Target, a DUF1893 domain-containing protein from Bacteroidia: MDELIRLLHEGGYSCVIRKEEIRTFTQRGVADLYDLLNQHPAFLHGAQVADKVVGKAAAALMVLGGVREVYTDIISEPALAVLHKANIRVECVQIVSRIWNRNRTGWCPLETLCYELESPEAMYPVIQNFVERMRSFGS

Starting antibody Fv: VH: EVQLVESGAEVKKPGSSVKVSCKASGYNFSKSIMHWVRQAPGQGLEWMGGIIIGYRSPYYAQKFQGRVTITADESTSTAYMELSSLRSEDTAVYYCARRSKGTYYAFGVWGQGTTVTVSS VL: QSALTQPASVSGSLGQSVTISCTGTSSDIDVFFFLSWYQQHPGKAPNLMIYENKPSSGVSNRFSGSKSGNTASLTISGLQAEDEADYYCSSLTMSLVYVFGGGTKLTVL

Here is the predicted structure of the unmutated complex.
């Protein structure tokens, strides 16, 4: 885990994941986790994840992927609850009540859409629709 | 059993304000979002805004920005919608609504509605 | 005007099927992010009928939804007298704003 945390901070990545190999990611939000879950699910299963910011939707994807342990700089209370319920080991620097971007506009949509959802399985179709529609709209 | 019970009908003068309450029961109020939807006589439904209860974070339809204030009191499980600078066009039934269990965007639970009449 | 357009009225005979349309007018993707349909009888609060193009919990399979491009449709088969009501389409946009169509009055003949 210490090597992943070092890479995360020194490399300027948003997320660093280790299974058999280490992969680094730079996309904002949950896009990289969503893609890994759908395209390379075996890589996530039993993986270690170091991530800068974990909201409820990201936590749901980590549970669905079978992630073994998570380090994060910032985690929301709802996200922490999701990971704990799934018995995922969590190390975090700061726990916040909710996730905001630097302009207070970033994470709010997906965090809001998932706010009332209790399970990763219930959150997945919301996350899927959000990511896929953002890609169609923003392309 | 999930229920939303709104305050009684109100008659208001133009230029005044109205504050409608919505008392919730049968679920975890703090872990929910409450929405407000109005319907003028013979007209359709119009979303006004909502509040993420546990964050005390309201958000509003652009049309009502600056005139509407949505709040909540977690100790009484009650949400409030206050509309200021009332006009005759604000005469409507005001509903509180929330998502039902198992949905993530659609309003499955509604209050009975509060009739607000603005006499001009 | 609403960004979702519905016909003002439709009618159908007992036992037949009707379809109510809902068309986006300004921002195709933004207004059709999450679609739902509501039924409202006179003097009553709206009732959720369609969620993700299928009947909500406790709603008859006679009610179904579909979407193609900028147009969504509510289909009611085997029309019954109690289906006579107002029907509203609604979308939750990507900016977390709810938009309702103008409503359609269904008359059962």
């Amino acid at each position: 885990m210490d090597e992943l945390i070092r890479l995360l901070h020194e490399g300027g990545y948003s997320c660093v994941i280790r299974k058999e190999e280490i992969r680094t990611f730079t996309q904002r939000g949950v896009a990289d986790l969503y893609d890994l879950l759908n395209q390379h699910p075996a890589f996530l299963h039993g993986a270690q994840v170091a991530d800068k910011v974990v909201g409820k939707a990201a936590a749901a994807l980590m549970v669905l992927g079978g992630v073994r342990e998570v380090y994060t700089d910032i985690i929301s209370e709802p996200a922490l609850a999701v990971l704990h319920k799934a018995n995922i080991r969590v190390e975090c620097v700061q726990i916040v009540s909710r996730i905001w971007n630097r302009n207070r506009t970033g994470w709010c949509p997906l965090e809001t859409l998932c706010y009332e959802l209790e399970s990763p399985e219930a959150m997945y179709p919301v996350i899927q629709n959000f990511v896929e529609r953002m890609r169609s709209f923003g392309s | 059993e999930v229920q939303l019970v709104e305050s009684g009908a109100e008659v208001k003068k133009p230029g005044s304000s109205v504050k409608v309450s919505c008392k919730a029961s049968g679920y975890n109020f703090s872990k929910s979002i409450m929405h407000w939807v109005r319907q003028a006589p013979g007209q359709g439904l119009e979303w006004m805004g909502g509040i993420i209860i546990g964050y005390r974070s309201p958000y509003y339809a652009q049309k009502f920005q600056g005139r509407v204030t949505i709040t909540a009191d977690e100790s009484t499980s009650t949400a409030y919608m206050e509309l200021s600078s009332l006009r005759s066009e604000d005469t409507a039934v005001y509903y509180c609504a929330r998502r039902s269990k198992g949905t993530y965007y659609a309003f499955g639970v509604w209050g009975q509605g509060t009739t607000v009449t603005v006499s001009s | 005007q609403s960004a979702l357009t519905q016909p003002a009225s439709v009618s159908g005979s007992l036992g037949q099927s009707v379809t109510i349309s809902c068309t986006g007018t300004s921002s195709d993707i933004d207004v059709f992010f999450f679609l739902s349909w509501y039924q409202q009888h006179p003097g009553k609060a709206p009732n959720l009928m369609i969620y993700e193009n299928k009947p909500s919990s406790g709603v008859s399979n006679r009610f179904s939804g579909s979407k193609s491009g900028n147009t969504a449709s509510l289909t009611i088969s085997g029309l019954q007298a109690e289906d006579e009501a107002d029907y509203y389409c609604s979308s939750l946009t990507m900016s977390l704003v709810y938009v309702f169509g103008g409503g359609t009055k269904l008359t059962v003949l």

The site is largely helical. The heavy chain gathers around target Tyr115 and Glu116, while the light chain covers Pro109, Leu113 and the helical face from Asn129 to Phe137. Antibody residues carry the prefix H: (heavy) or L: (light) and are numbered sequentially along each chain; target residues have no prefix. All structures and effects on binding come from computational prediction, not measurement.

## Variant 1

The swaps are H:arginine 99 to lysine and L:leucine 96 to valine. The arginine forms a salt bridge with Glu116, and the leucine rests on Pro109, Thr112 and Leu113. Computed binding is about level, so the start remains the working design. The bridge and the nonpolar contacts survive, probably because each swap preserves the original chemistry.

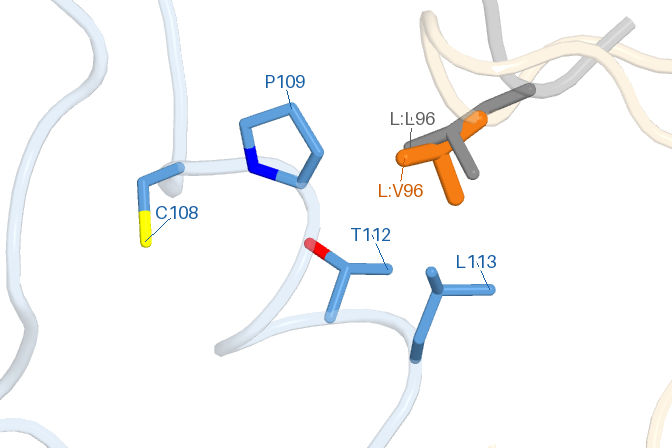
L:leucine 96 to valine near Pro109, Thr112 and Leu113, with the old side chain gray, the new one orange and target residues blue. Throughout, dashed lines are the polar contacts of just the one model drawn; the discussion ignores those that don't recur across predictions.

## Variant 2

L:phenylalanine 33 to threonine comes with L:phenylalanine 34 to glutamine. Both rings touch Asn129, and the first also meets Phe130 and Arg133. Computed binding goes up, and this becomes the working design. The new residues only graze the target, but L:Phe32 reaches Ser136 and L:Leu92 gains a backbone hydrogen bond to Arg133. Removing bulk may let the light-chain loops settle better.

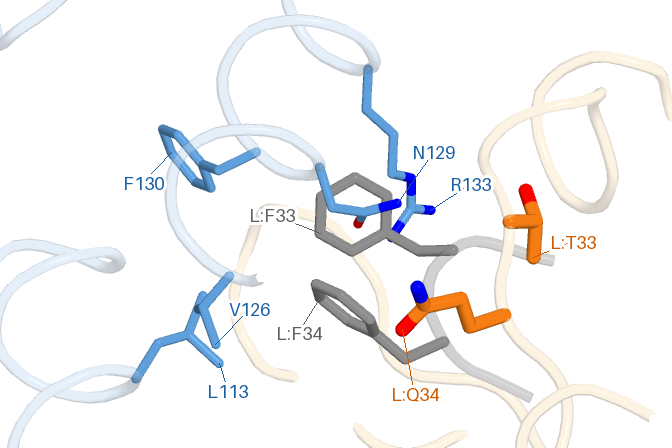
L:phenylalanine 33 to threonine and L:phenylalanine 34 to glutamine, near Asn129, Phe130 and Arg133.

## Variant 3

This variant combines H:tyrosine 59 to phenylalanine, H:arginine 99 to leucine and L:phenylalanine 32 to tyrosine. The tyrosine touches Thr112, the arginine pairs with Glu116, and the phenylalanine lies against Glu132, Arg133 and Ser136. Computed binding goes down. H:Phe59 retains Thr112 and L:Tyr32 shifts toward Gln128, but H:Leu99 cannot form a salt bridge, a plausible cause.

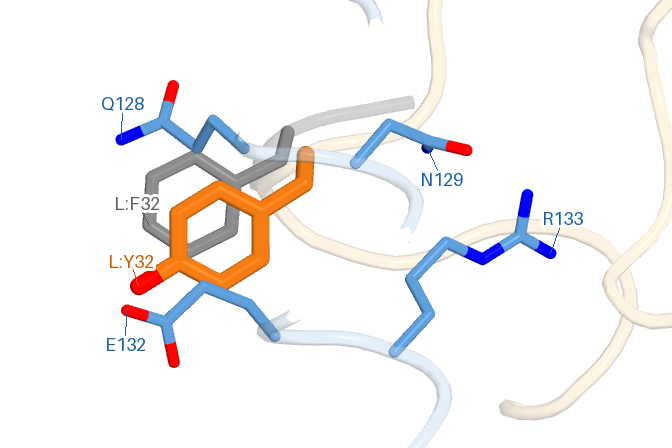
L:phenylalanine 32 to tyrosine near Gln128, Asn129 and Glu132, with the old binder overlaid on the new pose.

## Variant 4

H:serine 32 to tyrosine accompanies H:tyrosine 55 to leucine. The serine brushes Tyr115 and Glu116; the old tyrosine contacts Pro78, Ser97, Trp107 and Tyr115. Computed binding hardly moves, and neither swap is kept. H:Leu55 holds most of those contacts, and H:Tyr32 leans on Glu116, perhaps offsetting the loss of the salt bridge from H:Arg98 to Glu116.

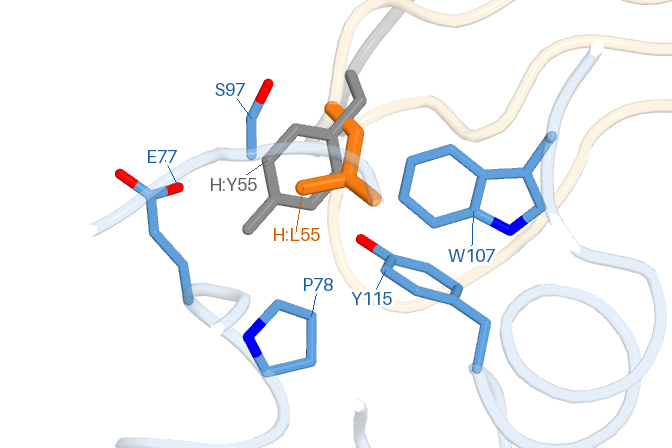
H:tyrosine 55 to leucine among Pro78, Ser97, Trp107 and Tyr115.

## Variant 5

The swaps are H:serine 57 to aspartate, H:tyrosine 104 to isoleucine and L:threonine 33 to leucine. The serine hydrogen-bonds to Arg98 and Trp107, the tyrosine touches Val126, and the threonine grazes Arg133. With all three, computed binding goes up, and they enter the working design.

H:Asp57 forms a salt bridge with target Arg98, H:Ile104 fits against Leu113, Leu117 and Val126, and L:Leu33 meets Phe130 and Arg133. Elsewhere, H:Lys31 pairs with Glu118. Complementary charge and fuller nonpolar packing may both contribute, though no swap is tested alone.

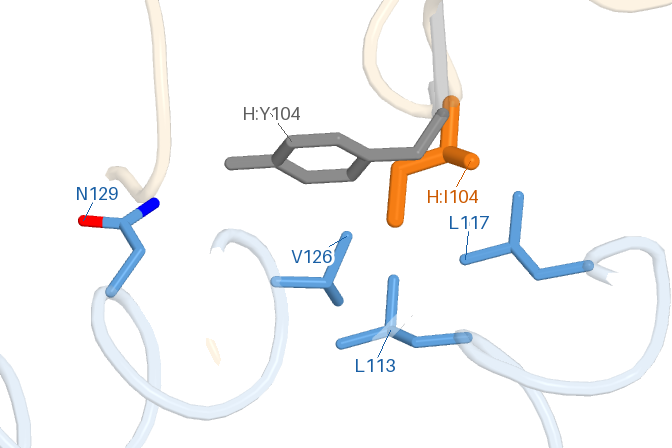
H:tyrosine 104 to isoleucine beside Leu113, Leu117 and Val126.

## Variant 6

H:glycine 54 to serine is paired with L:valine 31 to isoleucine. The glycine backbone hydrogen-bonds to Tyr115, and the valine touches Phe137. Computed binding goes down sharply. Both positions keep their partners, although H:Tyr55 loses a hydrogen bond to Glu77. The loop may need glycine's backbone freedom, but the contacts do not explain so large a drop.

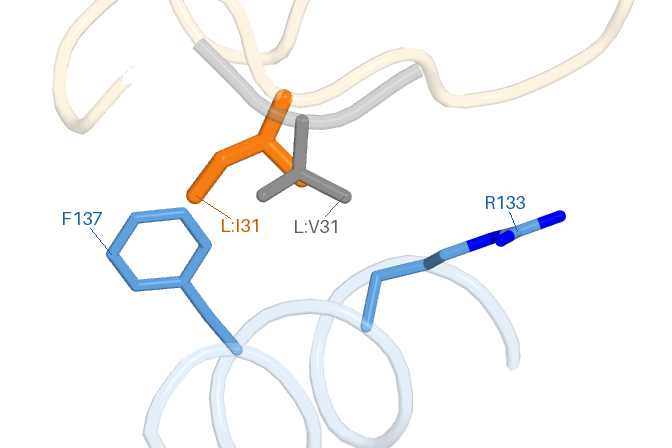
L:valine 31 to isoleucine near Arg133 and Phe137.

## Variant 7

Here the swaps are H:isoleucine 52 to tryptophan, L:valine 31 to tyrosine and L:phenylalanine 32 to tryptophan. The isoleucine sits on Trp107 and Tyr115, the valine on Phe137, and the phenylalanine backbone bonds to Arg133. A large fall in computed binding follows. The tryptophans preserve the old contacts, but L:Tyr31 has no stable partner, and heavy-chain polar links to Glu77, Tyr115 and Glu118 disappear. The added bulk may displace the loops.

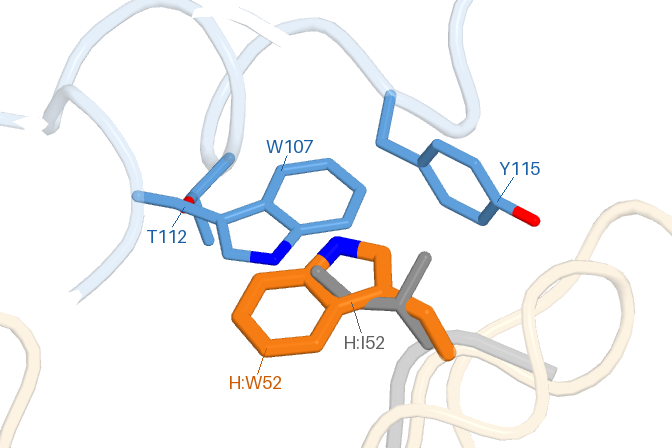
H:isoleucine 52 to tryptophan beside Trp107, Thr112 and Tyr115.

## Variant 8

H:tyrosine 105 to phenylalanine joins L:methionine 94 to valine. The tyrosine hydrogen-bonds to Asn129, and the methionine spans Phe130, Arg133 and Met134. Computed binding goes down steeply. Lacking a hydroxyl, H:Phe105 gives up that bond and lies on Leu113 and Val126, while the shorter L:Val94 misses Arg133. Either loss could matter.

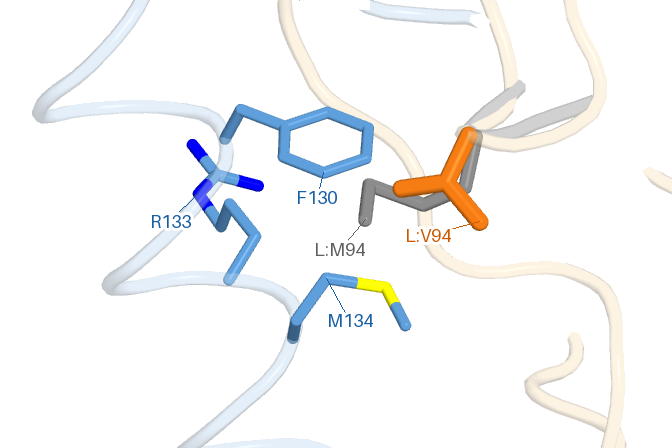
L:methionine 94 to valine near Phe130, Arg133 and Met134.

## Variant 9

This variant carries H:isoleucine 33 to valine, L:leucine 33 to tyrosine and L:leucine 96 to isoleucine. The originals contact, respectively, Tyr115 and Glu116; Asn129, Phe130 and Arg133; and Pro109, Thr112 and Leu113. Computed binding drops far below the working design's. L:Ile96 keeps its partners, but H:Val33 loses Tyr115 and L:Tyr33 only skims Arg133. As variant 2 suggests, a ring may fit poorly at that light-chain position.

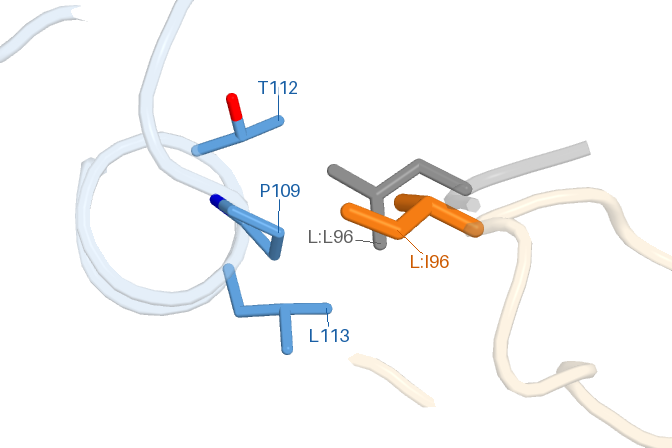
L:leucine 96 to isoleucine beside Pro109, Thr112 and Leu113.

## Variant 10

The swaps are H:lysine 31 to valine, H:tyrosine 105 to methionine and L:leucine 33 to valine. The lysine pairs with Glu118, the tyrosine bonds to Asn129, and the leucine touches Phe130 and Arg133. Together they send computed binding far down. All those interactions vanish, and the contact of H:Met105 with Leu113 apparently cannot compensate.

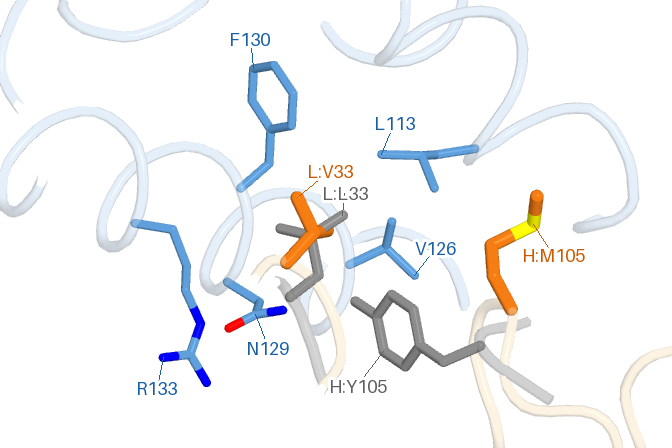
L:leucine 33 to valine and H:tyrosine 105 to methionine, near Leu113, Asn129, Phe130 and Arg133.

## Variant 11

H:glycine 54 to glutamate comes with H:tyrosine 55 to proline and H:tyrosine 105 to arginine. The originals hydrogen-bond to Tyr115, Glu77 and Asn129, respectively. Computed binding goes down by a wide margin. None of these bonds survives, and H:Pro55 touches only Trp107. Replacing glycine and adding a rigid proline may also distort the loop.

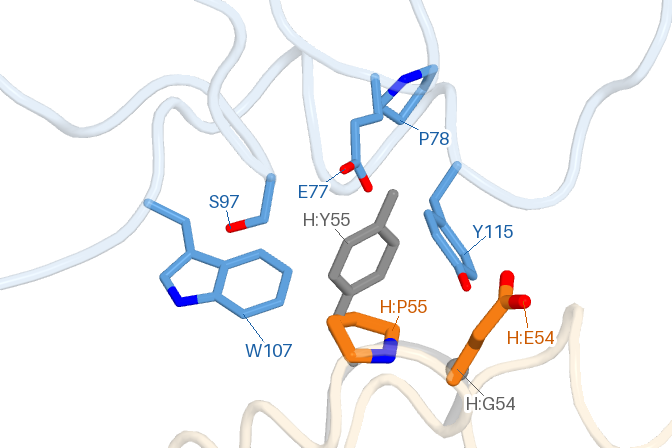
H:tyrosine 55 to proline and H:glycine 54 to glutamate, near Glu77, Trp107 and Tyr115.

## Variant 12

L:serine 27 to methionine accompanies L:tyrosine 98 to tryptophan. Neither original has a consistent target contact. Computed binding goes up, and both swaps join the working design. L:Met27 only brushes Phe137 and L:Trp98 has no stable partner on the target, so direct contacts leave the gain unexplained.

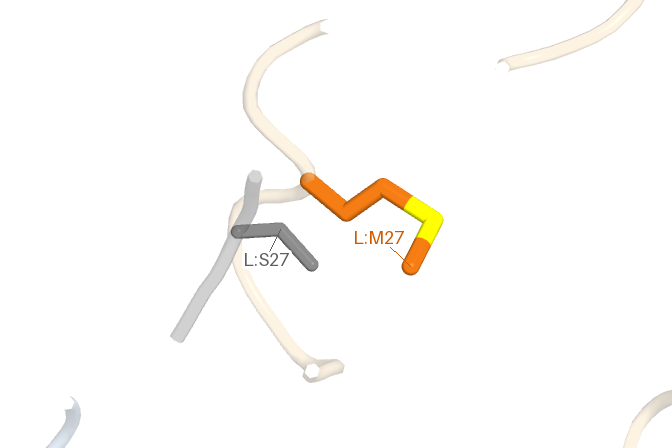
L:serine 27 to methionine, with no target residue near enough to draw.

## Variant 13

This variant combines H:isoleucine 52 to phenylalanine, H:glycine 54 to leucine and H:aspartate 57 to tryptophan. The isoleucine contacts Trp107, Thr112 and Tyr115, the glycine bonds to Tyr115, and the aspartate engages Arg98 and Trp107. The result is a steep fall in computed binding. The same partners remain, but H:Trp57 offers only packing in place of a salt bridge and hydrogen bond. Lost charge pairing and loop crowding are both plausible causes.

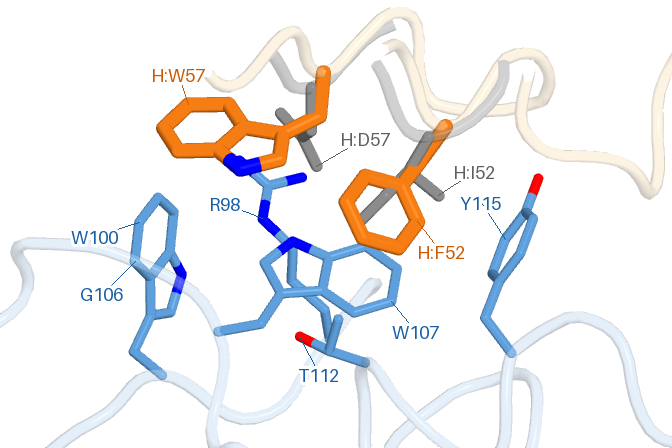
H:aspartate 57 to tryptophan and H:isoleucine 52 to phenylalanine, near Arg98, Trp107 and Tyr115.

## Variant 14

H:serine 30 to threonine is paired with H:tyrosine 105 to arginine. The serine backbone bonds to Tyr115; the tyrosine rests on Val126 and bonds to Asn129. Computed binding goes down markedly. Both hydrogen bonds persist, but H:Arg105 leaves Val126, and L:Leu33 loses Leu113 and Asn129. Tyrosine may suit this spot by offering a ring and a polar tip together.

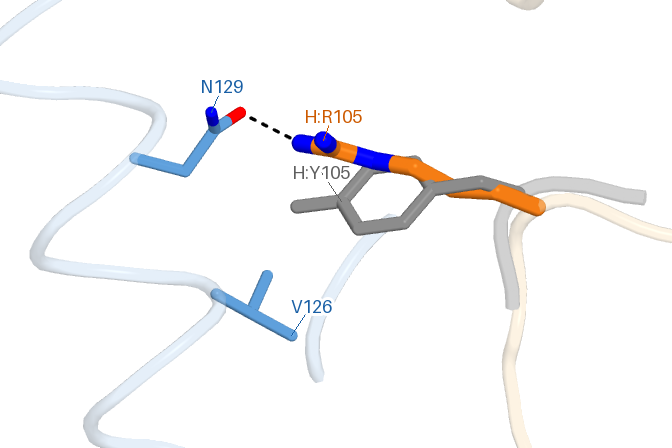
H:tyrosine 105 to arginine beside Val126 and Asn129.

## Variant 15

The swaps are H:serine 32 to asparagine and H:arginine 98 to lysine. The serine grazes Tyr115 and Glu116, and the arginine forms a salt bridge with Glu116. Computed binding goes down. H:Asn32 stays peripheral, and the shorter H:Lys98 loses the bridge. That may contribute, although variant 4 loses it without a net cost.

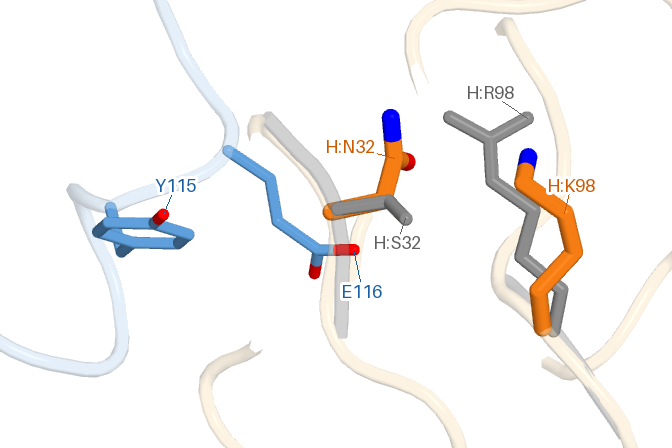
H:serine 32 to asparagine and H:arginine 98 to lysine, near Tyr115 and Glu116.

## Variant 16

H:lysine 31 to arginine joins H:serine 32 to isoleucine and H:tyrosine 59 to valine. The lysine pairs with Glu118, the serine brushes Tyr115 and Glu116, and the tyrosine skims Thr112. These swaps bring computed binding down. H:Arg31 keeps the salt bridge and H:Val59 reaches Trp107, but H:Tyr55 and H:Asp57 no longer lie against that ring. This rearrangement may be the cost.

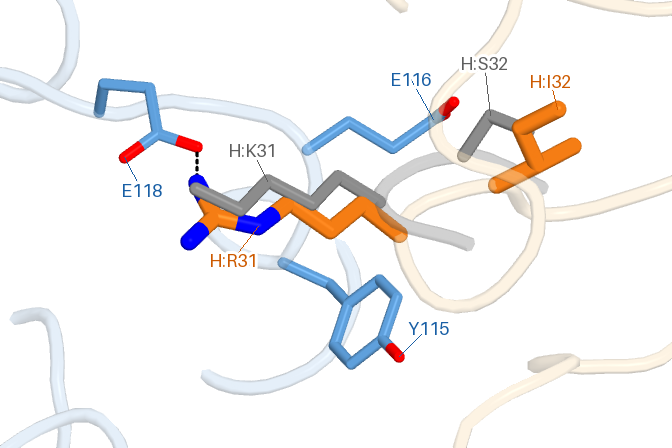
H:lysine 31 to arginine and H:serine 32 to isoleucine, near Tyr115, Glu116 and Glu118.

## Final design

The best design is variant 12, which also carries the swaps of variants 2 and 5, with L:Leu33 superseding threonine. Its interface is confidently predicted, and its computed binding is far above that of the start.

Final sequence: VH: EVQLVESGAEVKKPGSSVKVSCKASGYNFSKSIMHWVRQAPGQGLEWMGGIIIGYRDPYYAQKFQGRVTITADESTSTAYMELSSLRSEDTAVYYCARRSKGTIYAFGVWGQGTTVTVSS VL: QSALTQPASVSGSLGQSVTISCTGTSMDIDVFLQLSWYQQHPGKAPNLMIYENKPSSGVSNRFSGSKSGNTASLTISGLQAEDEADYYCSSLTMSLVWVFGGGTKLTVL

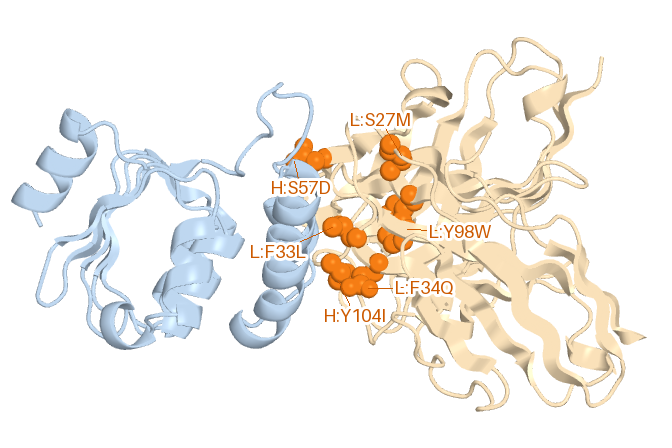
The final complex, with the target pale blue, the binder pale orange and side chains that differ from the start as orange spheres.

## What the predictions favor

Because swaps come in groups, preferences at single positions are inferences. The predictions favor complementary charges on the heavy chain: H:Arg98 and H:Arg99 against Glu116, H:Lys31 against Glu118, and H:Asp57 against target Arg98. Around Tyr115, they favor packing by H:Ile33 and H:Ile52, a flexible H:Gly54, and H:Tyr55, whose hydrogen bond to Glu77 disappears in many variants with lower computed binding.

On the helices, the favored side chains are mostly nonpolar and ring-free: H:Ile104 at Leu113, Leu117 and Val126, L:Leu33 and L:Met94 at Phe130 and Arg133, L:Val31 at Phe137, and L:Leu96 or valine at Pro109. H:Tyr105 adds a ring for Val126 and a hydroxyl for Asn129.

The predictions argue against removing the charge pairs, replacing H:Gly54 or H:Tyr105, or putting aromatic bulk in place of H:Ile52, L:Val31 or L:Leu33.